Biochemist: The target is the phage gp6-like head-tail connector protein from Bacillota, and the binder is a nanobody. Each chain is numbered sequentially as shown.
Target sequence: MDQELVSRIAATAKSDLQLPDEQLPTIERYVKRAISRILVFCGREDFPPPLEDVAAQIVEDMLRADQVAPSENDVASVTRGDTSISYRDKANSLKETVAFVKNYESQLIPFKRMKLPKDCPP
Starting nanobody: QVQLQESGGGLVQPGGSLRLSCAASGSTSSINLMGWYRQVPGKERELVATISRSGSTYFADSARGRFTISRGNAKNTVYLQMNNLKPEDTAVYYCWSTNRYRPGEETWGQGTQVTVSS

The two are predicted to dock like this:
Amino acid sequence: MDQELVSRIAATAKSDLQLPDEQLPTIERYVKRAISRILVFCGREDFPPPLEDVAAQIVEDMLRADQVAPSENDVASVTRGDTSISYRDKANSLKETVAFVKNYESQLIPFKRMKLPKDCPP
Amino acid sequence: QVQLQESGGGLVQPGGSLRLSCAASGSTSSINLMGWYRQVPGKERELVATISRSGSTYFADSARGRFTISRGNAKNTVYLQMNNLKPEDTAVYYCWSTNRYRPGEETWGQGTQVTVSS
């Protein structure tokens, strides 16, 4: 995995969401997943440069879905006088990652390696 | 919502050049990718070139080296400069864009005819 590519996409997502540097390790994990899913979907080993912004979009959507509680400061919203809310964990993140990749197909299709329809694996 | 309007198509001799324009209006800050497809009657649309909101570009093999894609000063207009045109470049060229907040949403222009005749 090209670390400079990972870092560029992570910086974009961090800047777009105005997240603190402490979140960079989490952001980079999501970026690596997004890159891998994009390459698999496109049937490619090289990463087309415009897809850096699509990967950033996927990561931002994942971070919004997963990071609401940790990114909201630990003062009030996480501890509203009841038990901690943790029902939106990493299992939901994987499901959302699959859904987000599917939702992004229109942006990825232009970059798929060209194949005859009969050769496309189901 | 985003609306796309192409212009610049026409008839040109082989070896000639054309510059296509795609003007985006409406919620243009929501655009993630813009680009150009082309379609020959009876065939599927095929990618020609894309440009992302951060300015990164990509070209299909048929266009690489002959075509360039760029943005205008206001970033709401995208240009496809087509050089050394060949008869096989004859097609309807469509502008296309995607949405950074609604990932499944695409917008297509009405298309502009490019005809390269010998």
């Amino acid at each position: 995995m090209d670390q400079e590519l990972v870092s560029r996409i992570a910086a974009t997502a961090k800047s777009d969401l105005q997240l603190p540097d402490e979140q960079l390790p989490t952001i980079e994990r999501y970026v690596k997943r997004a890159i891998s899913r994009i390459l698999v979907f496109c049937g490619r080993e090289d990463f087309p440069p415009p897809l850096e912004d699509v990967a950033a979009q996927i990561v931002e959507d994942m971070l919004r879905a997963d990071q609401v509680a940790p990114s909201e400061n630990d003062v009030a919203s996480v501890t509203r006088g009841d038990t901690s809310i943790s029902y939106r964990d990493k299992a939901n993140s994987l499901k959302e990652t699959v859904a987000f990749v599917k939702n992004y197909e229109s942006q990825l299709i232009p970059f798929k390696r060209m194949k005859l329809p009969k050769d496309c694996p189901p | 919502q985003v609306q796309l309007q192409e212009s610049g198509g026409g008839l040109v001799q082989p070896g000639g050049s054309l510059r296509l324009s795609c003007a985006a209006s409406g919620s243009t800050s929501s655009i993630n990718l813009m680009g150009w497809y082309r379609q020959v009657p009876g065939k599927e649309r095929e990618l020609v070139a894309t440009i992302s909101r951060s300015g990164s570009t990509y070209f299909a093999d048929s266009a690489r080296g002959r075509f360039t894609i760029s943005r205008g000063n206001a970033k709401n207009t995208v240009y496809l400069q087509m050089n050394n045109l060949k008869p096989e470049d004859t097609a309807v060229y469509y502008c296309w864009s995607t949405n950074r907040y609604r990932p499944g949403e695409e917008t297509w222009g009405q298309g502009t005819q490019v005809t390269v005749s010998s």
Every structure and every outcome we discuss is computed by a structure prediction model; no assay has measured any of it. The first variant is N32Q/Y58K, with one substitution in CDR1 and one in CDR2. How does it fare against the starting template?

Structural biologist: It is predicted to bind much more weakly, so the template stays as it is; only a variant predicted to be better replaces it. In the template, the binder's Asn32 packs against target Asp53 and hydrogen-bonds to Gln57 and Gln107. Tyr58 hydrogen-bonds to target Arg44 and lies on Pro48, Pro50 and Phe111. With both substitutions the model finds no pose it trusts, so there are no new contacts to read. One likely problem is that Lys58 brings a positive charge close to Arg44, though N32Q may share the blame.

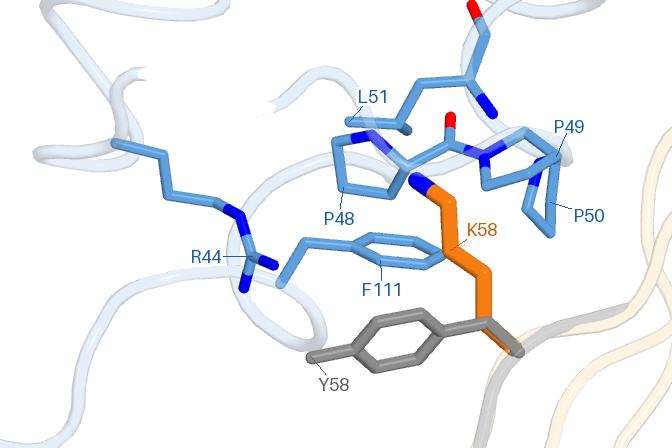
Y58K laid onto the earlier pose, with the old side chain in gray, the new one in orange, and target residues including Arg44, Pro48, Pro50 and Phe111 in blue. Each close-up shows one of several predicted models, with close polar atoms joined by dashes; the discussion ignores those that don't recur across predictions.

Biochemist: Next is T50I/S54L/P103Y: two substitutions in CDR2 and one in CDR3. What happens?

Structural biologist: This variant is computed to be favorable, and all three substitutions carry forward into the template. Thr50 touches only target Phe111, whereas Ile50 reaches Pro50, Pro110 and Phe111. Leu54 keeps the backbone hydrogen bond to Asp53 and packs on it, but gives up the serine side chain's own hydrogen bond. Tyr103 packs on target Asp61, Asn103 and Tyr104, while Pro103's backbone hydrogen bonds to Ser106 and Gln107 disappear. Nearby, Arg100 adds a salt bridge with Glu60. The larger greasy side chain at 50 probably suits that proline and phenylalanine patch, but the three effects can't be separated.

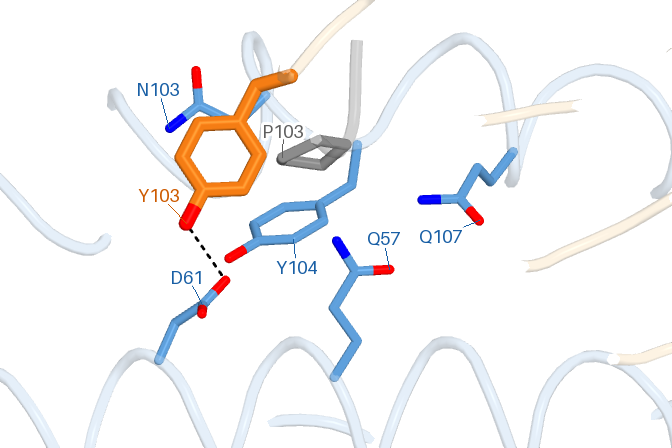
P103Y, shown with target residues Asp61, Asn103, Tyr104 and Gln107.

Biochemist: On that new template, consider Y58M/R100P, in CDR2 and CDR3.

Structural biologist: Much weaker binding is predicted. Met58 still packs on target Pro48, Pro50 and Phe111, but the hydrogen bond to Arg44 is gone. Arg100 has more to lose: it forms salt bridges with Asp16 and Glu60, and its backbone hydrogen-bonds to Gln57. Pro100 only grazes Gln107, and the whole pose shifts. An uncharged proline cannot pair with those acids, which is a plausible main cause, though Y58M could contribute.

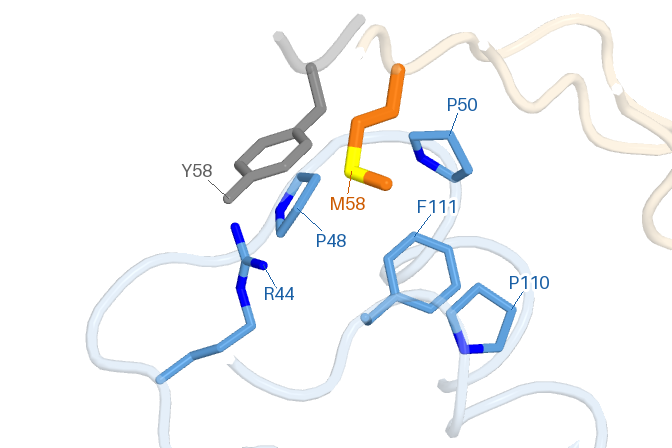
Y58M, shown with target residues Arg44, Pro48, Pro50, Pro110 and Phe111.

Biochemist: L54R/T98L/N99Y puts an arginine in CDR2 and changes two neighbors in CDR3. Does the extra charge pay?

Structural biologist: Not here: the variant is predicted to bind more weakly, though the drop is smaller than the last one. Arg54 does gain a salt bridge with target Asp16 and still packs on Asp53, but the backbone hydrogen bond to Asp53 is lost. Leu98 packs on Ser106 and Gln107 without Thr98's hydrogen bond to Gln107. Position 99 makes only slight contact before and after. Perhaps the nonpolar Leu98 is a poor match for polar Gln107, but the contacts leave this open.

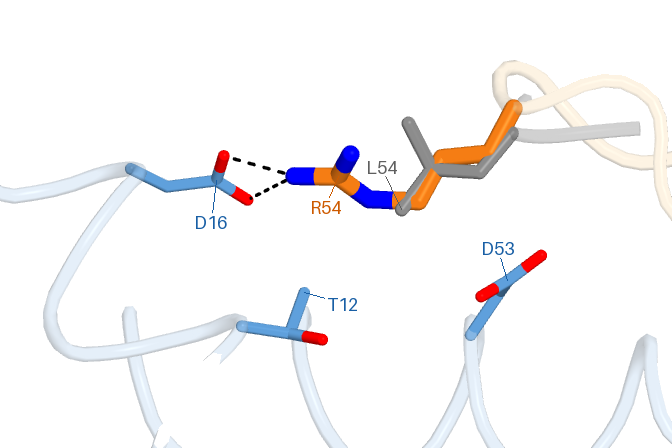
L54R, shown with target residues Thr12, Asp16 and Asp53.

Biochemist: Now L33S/N99Y, which pairs a CDR1 substitution with the same tyrosine at 99.

Structural biologist: The pair is computed to be strongly unfavorable. Leu33 packs on target Val54 and Gln107; Ser33 has no steady contact with the target at all. Tyr99 gains a backbone hydrogen bond to Gln107, yet Ile50 comes away from Pro50 and Ser52 loses its hydrogen bond to Asp53. A small polar serine probably cannot replace leucine's greasy contact with Val54. N99Y also occurs in the previous, less damaged variant, which points toward position 33 without proving it.

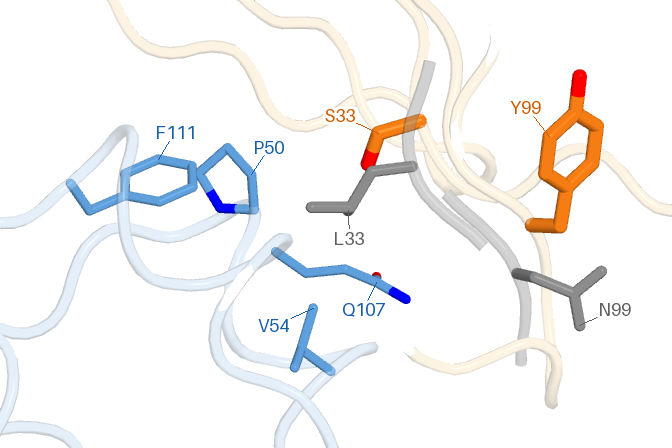
L33S and N99Y, shown with target residues Pro50, Val54, Gln107 and Phe111.

Biochemist: What about T57I/R100F, in CDR2 and CDR3?

Structural biologist: Predicted binding is much weaker. Residue 57 hardly matters to the contact picture, since threonine and isoleucine both lightly touch target Pro49 and Pro50. Phe100 keeps the packing on Gln57 but loses the salt bridges with Asp16 and Glu60. Some new backbone hydrogen bonds form in CDR3, while those from Arg53 and Leu54 to Asp53 vanish. The missing positive charge at 100 is the likeliest reason.

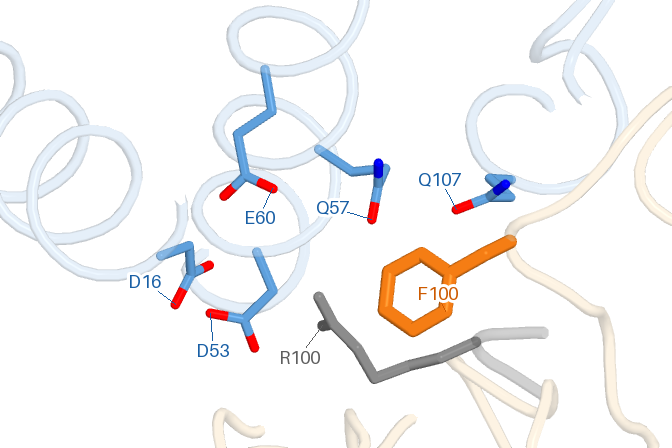
R100F, shown with target residues Asp16, Asp53, Gln57, Glu60 and Gln107.

Biochemist: And L54I/G104F, which reshapes one CDR2 side chain and adds an aromatic ring in CDR3?

Structural biologist: This one, too, is predicted to bind far more weakly than the template. Ile54 makes only faint contact with target Asp53 and drops the backbone hydrogen bond. Gly104 shares a backbone-to-backbone hydrogen bond with target Asn103; Phe104 loses it and merely brushes Asn103 and Ser106. Leu47 also leaves Pro110, and Ile50 leaves Pro50. A bulky ring may not fit where glycine sits, but L54I clouds the reading.

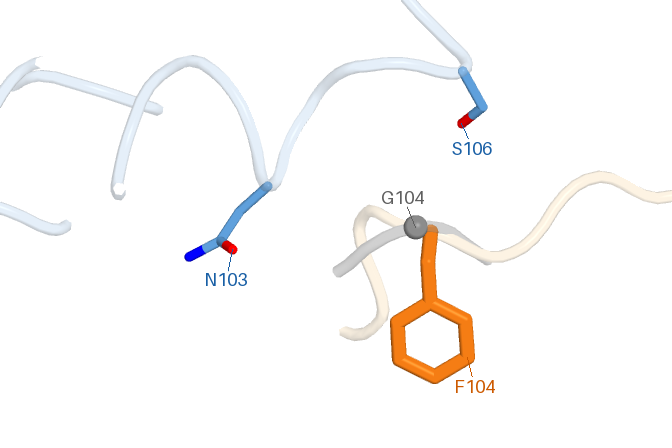
G104F, shown with target residues Asn103 and Ser106.

Biochemist: R53K/Y58A/R100S changes two CDR2 positions and one in CDR3. Lysine at least keeps the charge at 53.

Structural biologist: Even so, the variant is computed to be highly unfavorable. Arg53 has salt bridges with target Asp16 and Asp53; Lys53 only skims Gln57. Ala58 retains the contact with Pro50 but loses Arg44, Pro48 and Phe111. Ser100 forms neither of Arg100's salt bridges, and the pose moves. Small side chains at 58 and 100 probably leave too little contact, although the three losses cannot be ranked.

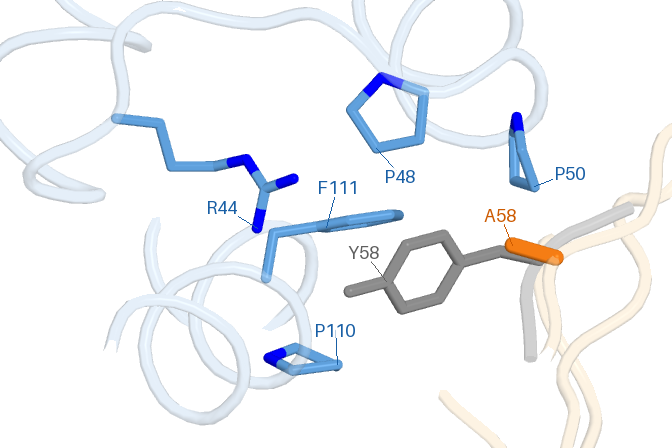
Y58A, shown with target residues Arg44, Pro48, Pro50, Pro110 and Phe111.

Biochemist: Three CDR3 substitutions come together in N99Q/R100Y/Y103S. Can tyrosine stand in for Arg100?

Structural biologist: Not in this combination, which is predicted to bind much more weakly. Tyr100 hydrogen-bonds to target Asp53 and packs on Gln57, but the salt bridges with Asp16 and Glu60 are gone. Gln99 gains a backbone hydrogen bond to Gln107. Ser103 gains one with Asn103, backbone to backbone, in place of Tyr103's packing on Asp61, Asn103 and Tyr104. Again, a neutral side chain at 100 seems a poor answer to two acids, with Y103S as a possible accomplice.

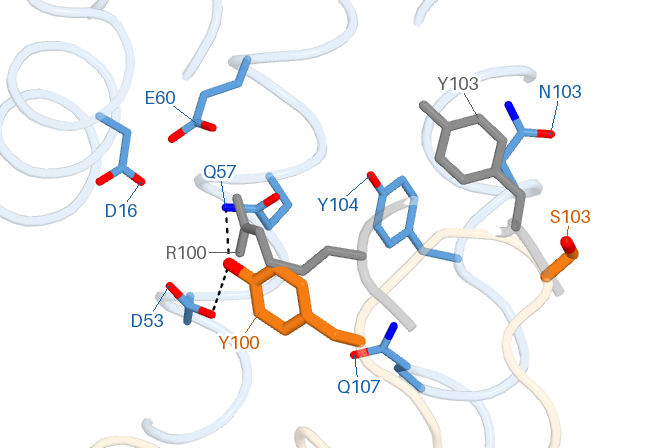
R100Y and Y103S, shown with target residues Asp16, Asp53, Gln57, Glu60, Asn103, Tyr104 and Gln107.

Biochemist: S52R/L54F/G104L enlarges two CDR2 side chains and one in CDR3.

Structural biologist: A large loss is predicted, and the model offers no dependable pose. What the template stands to lose is clear: Ser52 packs on target Pro50 and Asp53 and hydrogen-bonds to Asp53, Leu54 also engages Asp53, and Gly104 pairs with Asn103. Crowding from three larger side chains is a reasonable guess, but nothing shows which one matters most.

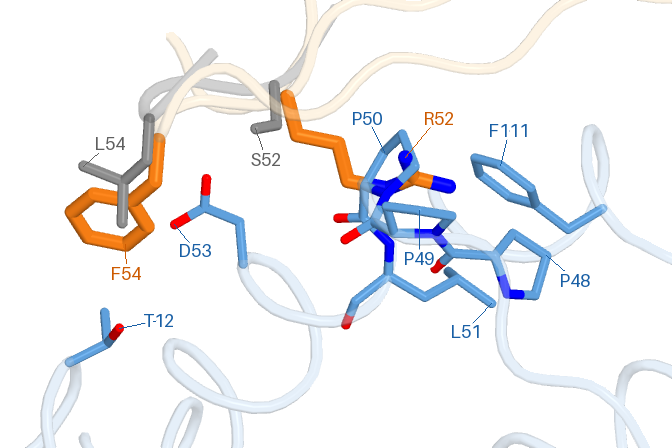
S52R and L54F laid onto the earlier pose, with target residues including Pro50, Asp53 and Phe111.

Biochemist: S52F/Y58L stays within CDR2. Does it hold up?

Structural biologist: It is predicted to bind far more weakly, once more without a trustworthy pose. Phe52 cannot make the hydrogen bond that Ser52's side chain gives to target Asp53, and Leu58 cannot make Tyr58's to Arg44. Losing that polar pairing at both positions may explain the result, but the new contacts are unknown.

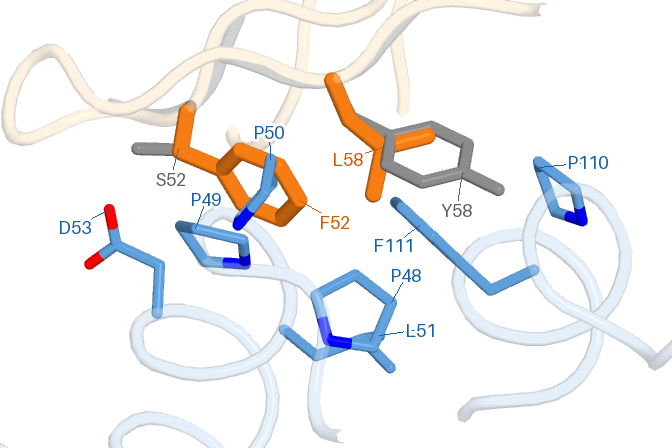
Y58L and S52F laid onto the earlier pose, with target residues including Pro48, Pro50, Asp53 and Phe111.

Biochemist: L33W/L54I/G104M tests a much larger side chain in CDR1, alongside changes in CDR2 and CDR3.

Structural biologist: The computed result is strongly unfavorable, and no pose can be relied on. Leu33's place against target Val54 and Gln107 may be too tight for tryptophan. The other two substitutions put Leu54's contacts with Asp53 and Gly104's hydrogen bond with Asn103 at risk, so the cause stays unresolved.

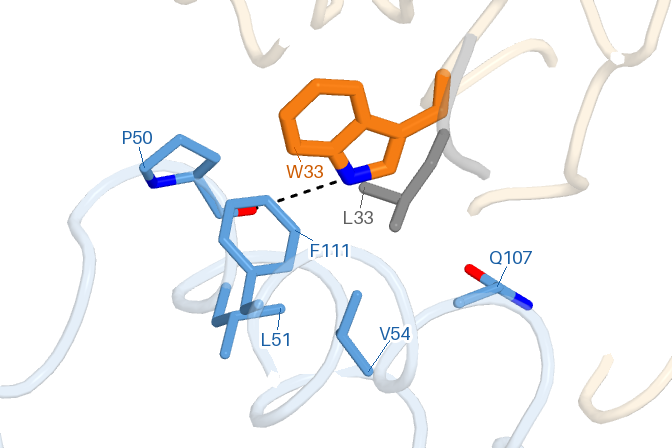
L33W, shown with target residues Pro50, Leu51, Val54, Gln107 and Phe111.

Biochemist: N32F/I50T/S52A spans CDR1 and CDR2, and returns position 50 to its starting residue.

Structural biologist: Binding is predicted to be much weaker, with the pose again uncertain. Phe32 cannot reproduce Asn32's side-chain hydrogen bonds to target Gln57 and Gln107, Ala52 cannot reproduce Ser52's to Asp53, and Thr50 offers less greasy surface to Pro50, Pro110 and Phe111. Any of these could contribute; the prediction does not apportion the damage.

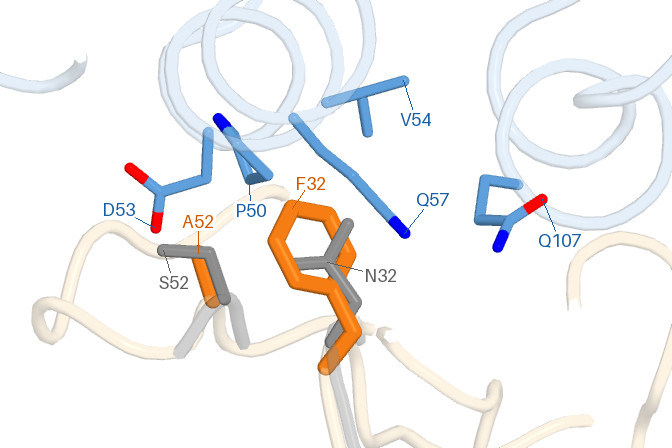
N32F and S52A, shown with target residues Pro50, Asp53, Val54, Gln57 and Gln107.

Biochemist: N32L/Y103P puts leucine in CDR1 and restores the starting proline in CDR3. The template still has Asn32 and Tyr103.

Structural biologist: The variant is predicted to bind more tightly, so Leu32 and Pro103 join Ile50 and Leu54 in the template. Asn32's hydrogen bonds to target Gln57 and Gln107 give way to leucine packing on Asp53, Val54 and Gln57. Pro103 packs on Asn103 and Tyr104, and its backbone hydrogen bonds to Ser106 and Gln107 return. Asn99 also gains a backbone hydrogen bond to Gln107, though Gly104 loses its own to Asn103. Leucine's match with Val54 probably helps, but the two substitutions share the credit.

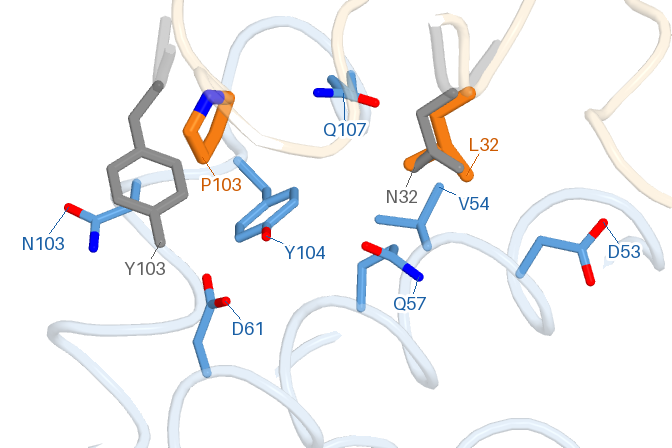
Y103P and N32L, shown with target residues Asp53, Val54, Gln57, Asp61, Asn103, Tyr104 and Gln107.

Biochemist: With that template, what does R53H/Y58L/N99V do in CDR2 and CDR3?

Structural biologist: It is computed to be unfavorable. His53 packs on target Gln57 but lacks Arg53's salt bridge with Asp16. Leu58 keeps only Phe111, losing Arg44, Pro48 and Pro50. Val99 retains the backbone hydrogen bond to Gln107, so it looks less suspect. The pose shifts as well. Leucine's lack of a polar group or a ring probably hurts at 58, with R53H a second candidate.

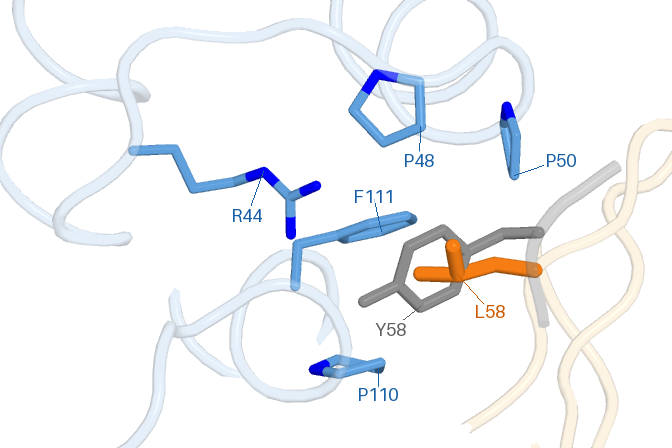
Y58L, shown with target residues Arg44, Pro48, Pro50, Pro110 and Phe111.

Biochemist: R53Y/T57R moves the arginine, in effect, from one CDR2 position to another.

Structural biologist: That variant is predicted to bind more weakly. Tyr53 only grazes target Asp53, and the salt bridge with Asp16 is lost. Arg57 touches Pro49 and Pro50 as lightly as threonine did. Arg100 also loses its salt bridge with Asp16 and its hydrogen bond to Gln57. Less positive charge facing Asp16 is the likely reason.

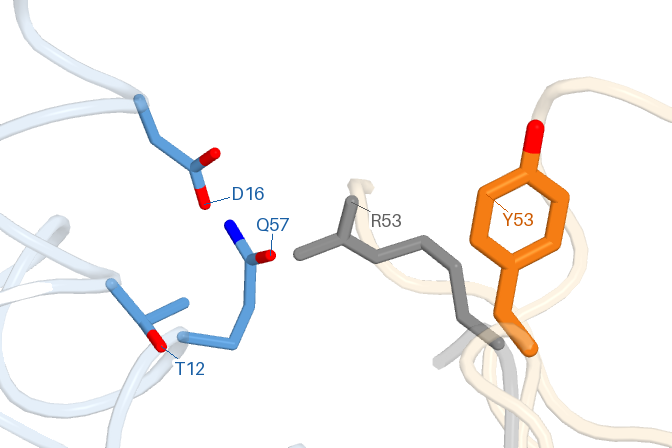
R53Y, shown with target residues Thr12, Asp16 and Gln57.

Biochemist: Finally, L54S/G104T/E106F returns position 54 to serine and alters two CDR3 residues.

Structural biologist: Weaker binding is predicted, and the contacts only partly explain it. Ser54 keeps the backbone hydrogen bond to target Asp53 and adds one from its side chain, in place of leucine's packing. Thr104 touches Asn103 and Ser106 as lightly as glycine, and Phe106 still packs on Ser106. Elsewhere, Leu33 loses Gln107 and Arg100 loses its hydrogen bond to Gln57. No single substitution stands out.

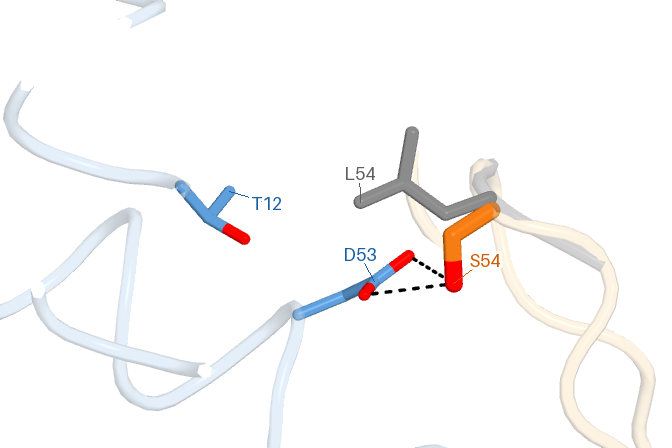
L54S, shown with target residues Thr12 and Asp53.

Biochemist: So which design ends up best, and what does this target want from a binder?

Structural biologist: The best is the template carrying N32L/T50I/S54L, with Pro103 as at the start. It is predicted to bind far more tightly than the starting nanobody.
Final nanobody: QVQLQESGGGLVQPGGSLRLSCAASGSTSSILLMGWYRQVPGKERELVAIISRLGSTYFADSARGRFTISRGNAKNTVYLQMNNLKPEDTAVYYCWSTNRYRPGEETWGQGTQVTVSS

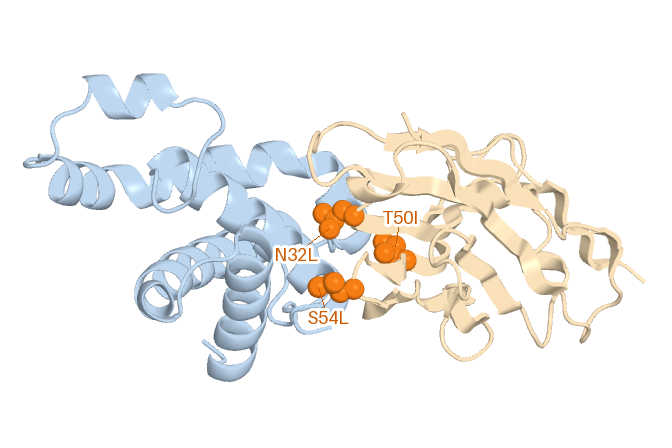
The whole final complex, with the target in pale blue, the binder in pale orange, and the side chains that differ from the start as orange spheres.

Biochemist: Which lessons should a designer take away?

Structural biologist: Since no substitution is tested alone, these are leanings. The predictions favor arginine at 100 and 53, facing the target's acids: proline, phenylalanine, serine and tyrosine at 100 all appear in weaker variants, as do lysine, histidine and tyrosine at 53. They favor tyrosine at 58, which combines a ring for Pro48, Pro50 and Phe111 with a hydrogen bond to Arg44; lysine, methionine, alanine and leucine all accompany losses.

Greasy, mid-sized side chains suit 32, 33 and 50, near Val54, Pro50, Pro110 and Phe111. At 33, both serine and tryptophan coincide with large losses. Leucine is also the best choice seen at 54, though the reason is less clear. Small residues look safest at 52, where serine also hydrogen-bonds to Asp53, and at 104, where every larger replacement sits in a weaker variant. Position 103 is more tolerant: tyrosine and proline each appear in an improved variant.

What to avoid, then, is neutralizing the arginines, trimming Tyr58, or adding bulk at 52 and 104.